Biochemist: The target is the probable transcription termination protein NusA, from Archaea: MGVTLEDEARRYLAVFEDVTGTTGQDCLVNDDKLLIVVESGEMGEAIGPGGQNVTQFEERVDKSVRLVEDADDPEAFVANALAPASVYNVTISQNDDLVAYVEVADQDRGVAIGSNGETIERARTLAARHFGFDDVQLL

The starting nanobody, numbered sequentially along its chain, is: QVQLVESGGGLVQPGGSLRLSCAASRSISSFFLVGWYRQAPGKERESVASHFSNGNINYADSVKGRFTISRDNAKNTVYLQMNSLKPEDTAVYYCTTFDLDTNKMSWGQGTQVTVSS

Modelled complex:
């Protein structure tokens, strides 16, 4: 576990594990939304048959949830945070700043950015929190 | 809402092959997961194959080595190649997608596969 969890985040993760049977590695809490980082390889189970597990969790906590798959490798982590965009490559630059440069399929640039930049900002937040990145940029 | 239309089902003898297709009404690159479920009479719907956006693929143990999922993002189409078919594979096969933004799974109407002598 590479991040510090607040009490509220720990409580949400406990409910998440109880409902989905999977391990949550992190939870960022907003007024109406949760962002949960799911143990690598457990996204299918966290979603559940027909989306049943993730939907039941949302109902239990009365909040919308966005799932992101964890990874030990920082390049894979950044790519996962931009899902479902097809990421061809992630190059890490460590000059003055630590920056991930991401190559996505041309047709997926909109997906990687998301509505009002929501997806790319989420990736930036998680990359900074989990790996200390200063930025994530689409090439 | 995405519409999913399956085709390619039918009656086939044991040992035969079928290729299922699923046409999506919009880009399948916007879905975290595309896949196939099946439901045999009197049984619960079960996952057959899942193709994740990162390229990972999962198969049910009962179909490993016989079934292959693939996707063609340019054609917005998901495929299931089914080889060495057995009577136990008889079911309605459903194409599915999962949207990370809404946490909703979408389903096609299904296509019947019947494996019988």
């Amino acid at each position: 576990m590479g991040v510090t969890l607040e009490d509220e985040a720990r409580r949400y993760l406990a409910v998440f594990e109880d409902v989905t049977g999977t391990t949550g590695q992190d939870c960022l809490v907003n007024d109406d939304k949760l962002l949960i980082v799911v143990e690598s390889g457990e996204m299918g189970e966290a979603i559940g048959p027909g989306g049943q597990n993730v939907t039941q969790f949302e109902e239990r906590v009365d909040k919308s949830v966005r799932l992101v798959e964890d990874a030990d490798d920082p390049e894979a982590f950044v790519a996962n945070a931009l899902a479902p965009a097809s990421v061809y490559n992630v190059t890490i630059s460590q000059n003055d700043d630590l920056v991930a440069y991401v190559e996505v399929a041309d047709q997926d640039r909109g997906v990687a950015i998301g509505s009002n930049g929501e997806t790319i900002e989420r990736a930036r937040t998680l990359a900074a929190r989990h790996f200390g990145f200063d930025d994530v940029q689409l090439l | 809402q995405v519409q999913l239309v399956e085709s390619g089902g039918g009656l086939v003898q044991p040992g035969g092959s079928l290729r299922l297709s699923c046409a999506a009404s919009r880009s399948i690159s916007s879905f975290f997961l595309v896949g196939w479920y099946r439901q045999a009479p009197g049984k619960e719907r079960e996952s057959v194959a899942s193709h994740f956006s990162n390229g990972n693929i999962n198969y049910a143990d009962s179909v490993k080595g016989r079934f292959t999922i693939s996707r063609d993002n340019a054609k917005n189409t998901v495929y299931l190649q089914m080889n060495s078919l057995k009577p136990e594979d008889t079911a309605v096969y459903y194409c599915t997608t999962f949207d990370l933004d809404t946490n909703k799974m979408s389903w096609g109407q299904g296509t019947q596969v019947t494996v019988s002598s």

Structural biologist: All structures and changes in binding here are predictions, not measurements.

Biochemist: What does F32Y+F98M do to the binder?

Structural biologist: It is predicted to be very harmful. In CDR1, Y32 keeps phenylalanine's contacts with target M43, I47 and A83. In CDR3, M98 keeps target I47 but loses V54. Either the added hydroxyl or the lost ring could be responsible.

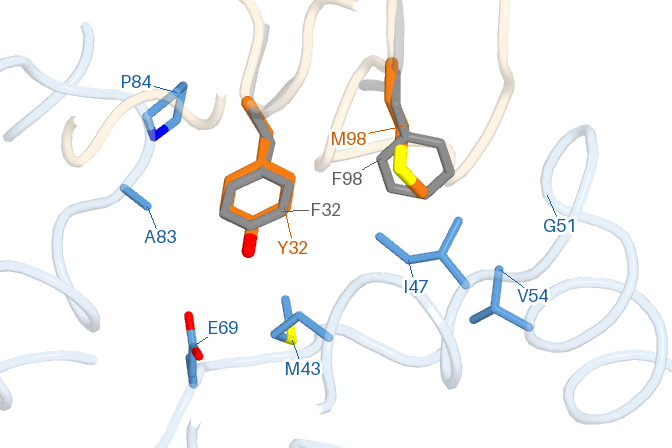
F32Y+F98M near target M43, I47, V54 and A83, with old side chains gray, new ones orange and target residues blue. The close-ups each come from a single predicted structure, whose polar contacts are dashed; the text counts only contacts that most of the models share.

Biochemist: And L100D+N103W, both in CDR3?

Structural biologist: This pair is also predicted to be very harmful. L100 originally rests against target R66 and A83, while N103 touches V54 and hydrogen-bonds to E58 and the V65 backbone. The variant has no reliable placement, so neither mutation can be singled out.

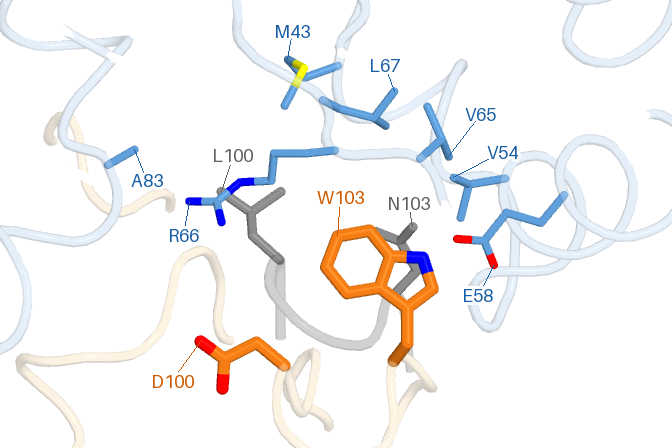
L100D+N103W laid onto the earlier pose, near target E58, V65, R66 and A83.

Biochemist: What about D101I in that loop?

Structural biologist: The prediction is strongly harmful. D101's salt bridge with target R66 disappears, and isoleucine finds no lasting contact. Binder S29 also loses its hydrogen bond to target D108. Despite new packing elsewhere, the acidic side chain seems to matter.

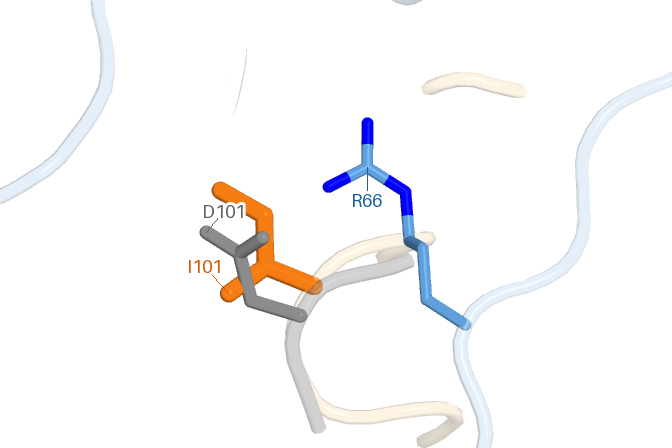
D101I beside target R66.

Biochemist: How does L100N+M105Q fare?

Structural biologist: It is predicted to be very harmful. Two hydrophobic CDR3 side chains, L100 against target R66 and A83 and M105 against G50, become polar amides. That may weaken packing, but the modelled arrangement is too uncertain to tell.

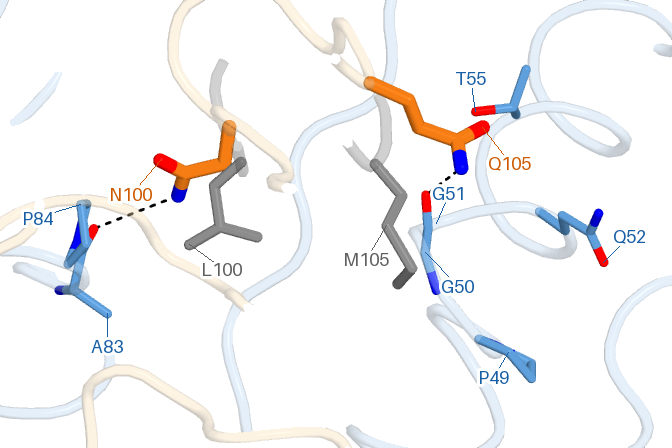
L100N+M105Q near target G50 and A83.

Biochemist: Suppose the round is F32L+S53N.

Structural biologist: That is predicted to be harmless, though no improvement, so the starting design stays. L32 keeps only target M43. In CDR2, N53 retains serine's contact with target P84 and adds hydrogen bonds to the P84 and A85 backbone. Gain and loss may cancel.

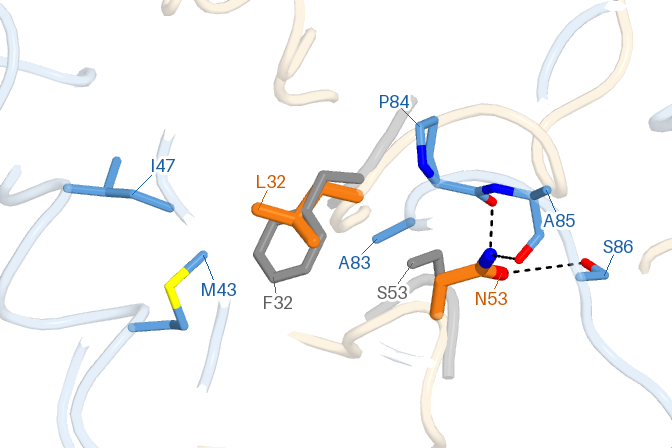
F32L+S53N near target M43, I47, P84 and A85.

Biochemist: What happens with N103D?

Structural biologist: It is predicted to be highly harmful, and no dependable pose emerges. Asparagine can donate hydrogen bonds to target E58 and the V65 backbone. Aspartate cannot, and its charge probably repels E58.

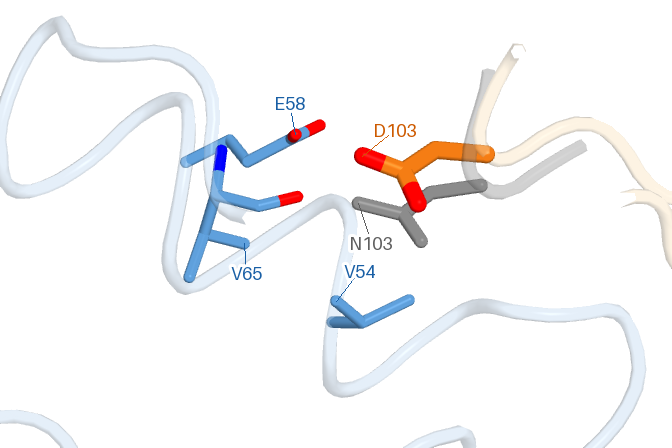
N103D laid onto the earlier pose, near target V54, E58 and V65.

Biochemist: And F32V alone?

Structural biologist: Very harmful, the prediction says. Valine still touches target M43 and I47 but loses A83. The binder shifts, making some new contacts while its S29 loses target D108 and its S53 loses P84. In this setting, the shorter side chain may seat it poorly.

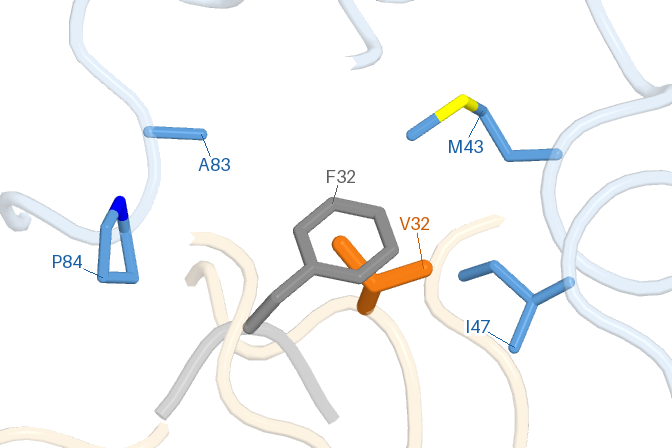
F32V near target M43, I47, A83 and P84.

Biochemist: What about F32V+M105A?

Structural biologist: Together they are predicted to be helpful, and become the best design so far. V32 only grazes its target neighbours, while A105 keeps methionine's contact with target G50. Binder Y37 gains packing against target P49, F52 against M43, and N54 a hydrogen bond to E69, though F98 and N103 each lose a contact. Comparison with F32V alone shows that M105A makes the difference alongside valine, perhaps by allowing a closer approach to the target's glycine-rich loop.

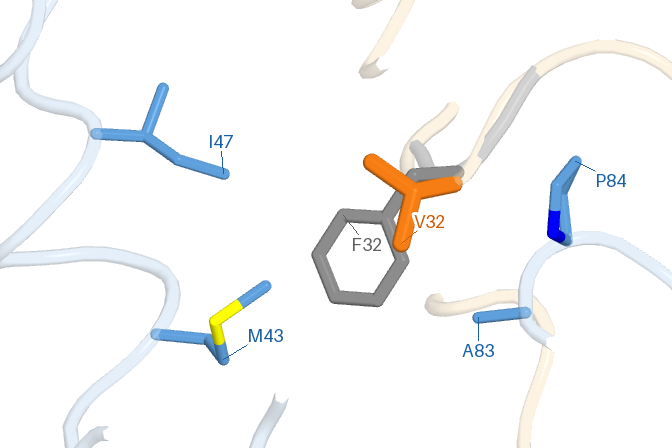
F32V near target M43, I47, A83 and P84.

Biochemist: On that design, what does S30G+N103T do?

Structural biologist: It is predicted to be harmful. In CDR1, position 30 just brushes target P84 either way. T103 still hydrogen-bonds to target E58 but loses V54 and the V65 backbone bond. Threonine may be too short, although glycine could also loosen CDR1.

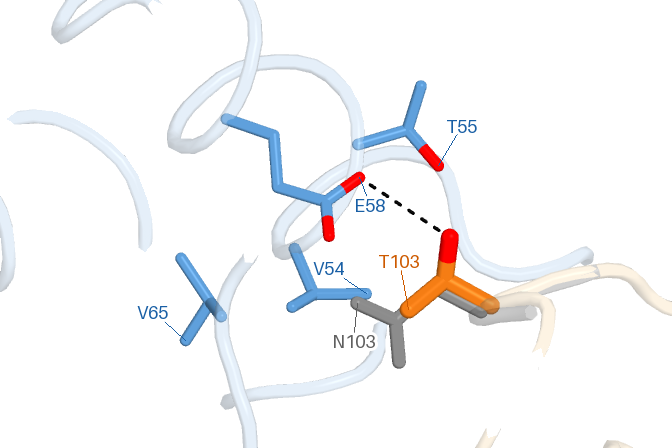
N103T near target V54, E58 and V65.

Biochemist: How about F98W?

Structural biologist: This mutation is predicted to be helpful and is carried forward. Tryptophan keeps target I47 and G51 and adds V54, so its larger ring plausibly covers this hydrophobic patch better. The binder shifts: its R26 gains packing against target P84 and a salt bridge with D108, while its S29, F52 and S53 each give up a contact.

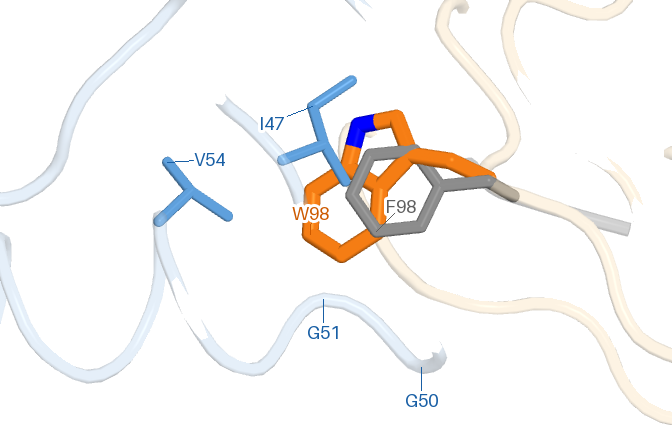
F98W near target I47, G51 and V54.

Biochemist: What comes of N54H+N56Y in CDR2?

Structural biologist: The pair is predicted to be very harmful. In the best design so far, both asparagines hydrogen-bond to target E45, and N54 also bonds to the G41 backbone. Rings may not fit that arrangement, but the variant cannot be placed reliably.

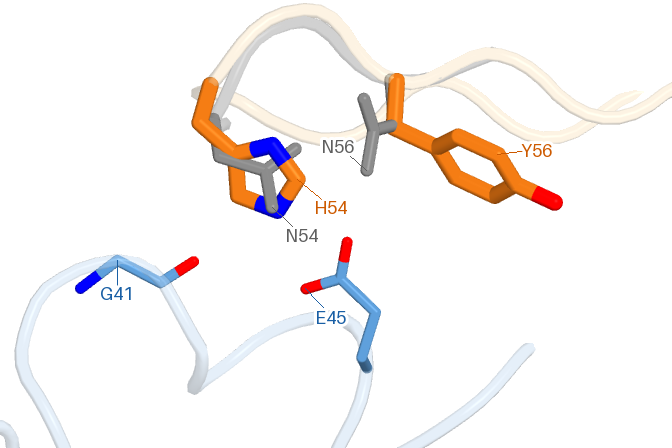
N54H+N56Y laid onto the earlier pose, near target G41 and E45.

Biochemist: And A105H?

Structural biologist: It is predicted to be strongly harmful. Alanine now only skims target G50, and histidine adds just a faint touch on G51. The binder moves, losing the salt bridge from its R26 to target D108 and the hydrogen bond from its Y37 to the target P49 backbone. Bulk here probably disturbs the fit.

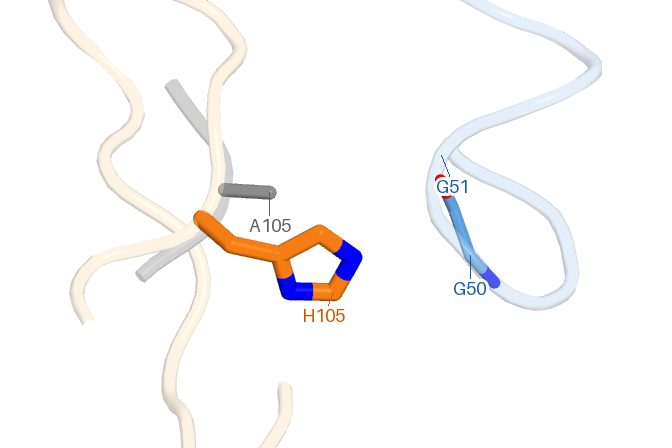
A105H beside target G50 and G51.

Biochemist: What does N54F do?

Structural biologist: Its predicted effect is very harmful, with no trustworthy pose. Phenylalanine's ring cannot replace asparagine's hydrogen bonds to target E45 and the G41 backbone, suggesting that this site wants a compact polar group.

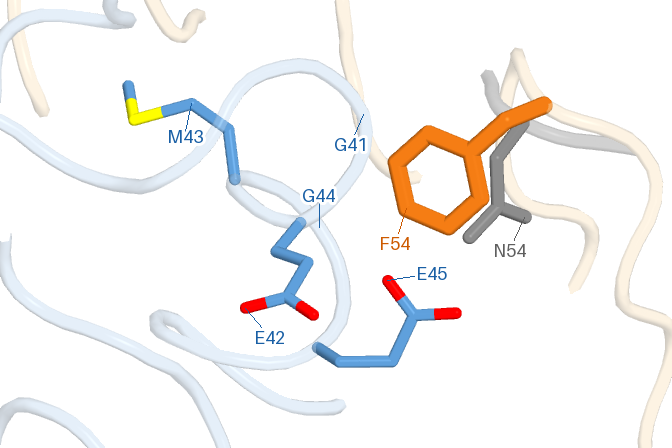
N54F laid onto the earlier pose, near target G41 and E45.

Biochemist: And V32L+W98F?

Structural biologist: That combination is predicted to be harmful. L32 keeps target M43 but loses G44, and F98 loses target V54. As the binder shifts, its D101 regains the salt bridge to target R66, but its R26 loses both contacts and its Y37 loses the backbone bond. This fits tryptophan's earlier benefit, though leucine may contribute.

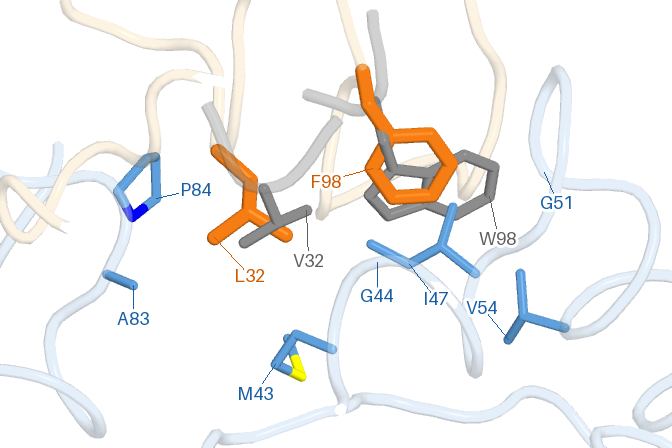
V32L+W98F near target M43, G44, I47 and V54.

Biochemist: What about S50G, in the binder's CDR2?

Structural biologist: It is predicted to be very harmful. Serine only grazes target P49, and glycine makes no lasting contact. So small a contact change doesn't explain the result.

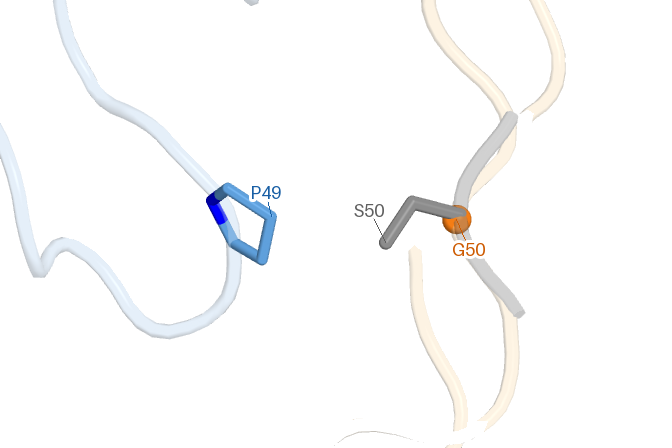
S50G beside target P49.

Biochemist: Which design is best overall?

Structural biologist: F32V+F98W+M105A, predicted to bind far better than the start: QVQLVESGGGLVQPGGSLRLSCAASRSISSFVLVGWYRQAPGKERESVASHFSNGNINYADSVKGRFTISRDNAKNTVYLQMNSLKPEDTAVYYCTTWDLDTNKASWGQGTQVTVSS

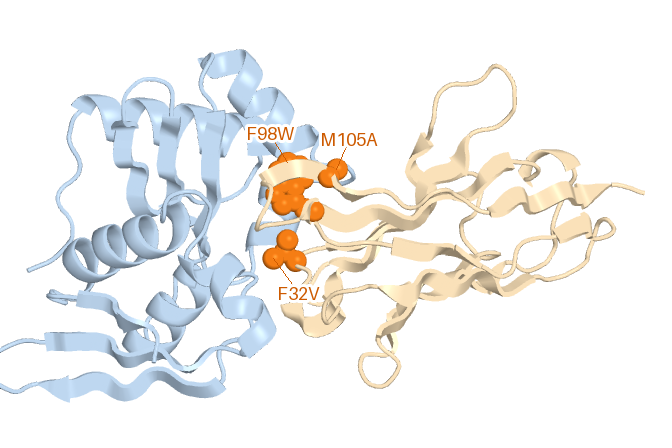
The final complex, with the target pale blue, the binder pale orange and side chains that differ from the start as orange spheres.

Biochemist: So what does this target want from a binder?

Structural biologist: The predictions favor hydrophobic cover for the target's M43 to V54 stretch: a large aromatic, W98, over I47, G51 and V54, with binder V32, L33, Y37 and F52 packing alongside. They favor a small side chain at binder position 105, and valine at 32 only with that alanine.

Around that core, they favor compact hydrogen-bond donors: binder N54 and N56 toward target E45, and N103 toward the V65 backbone. Binder R26 pairs its positive charge with target D108. Binder L100 and D101 finally hold target R66 through their backbones and pack against P84.

They argue against rings at binder position 54, an acid at 103, isoleucine at 101, histidine at 105 and glycine at 50.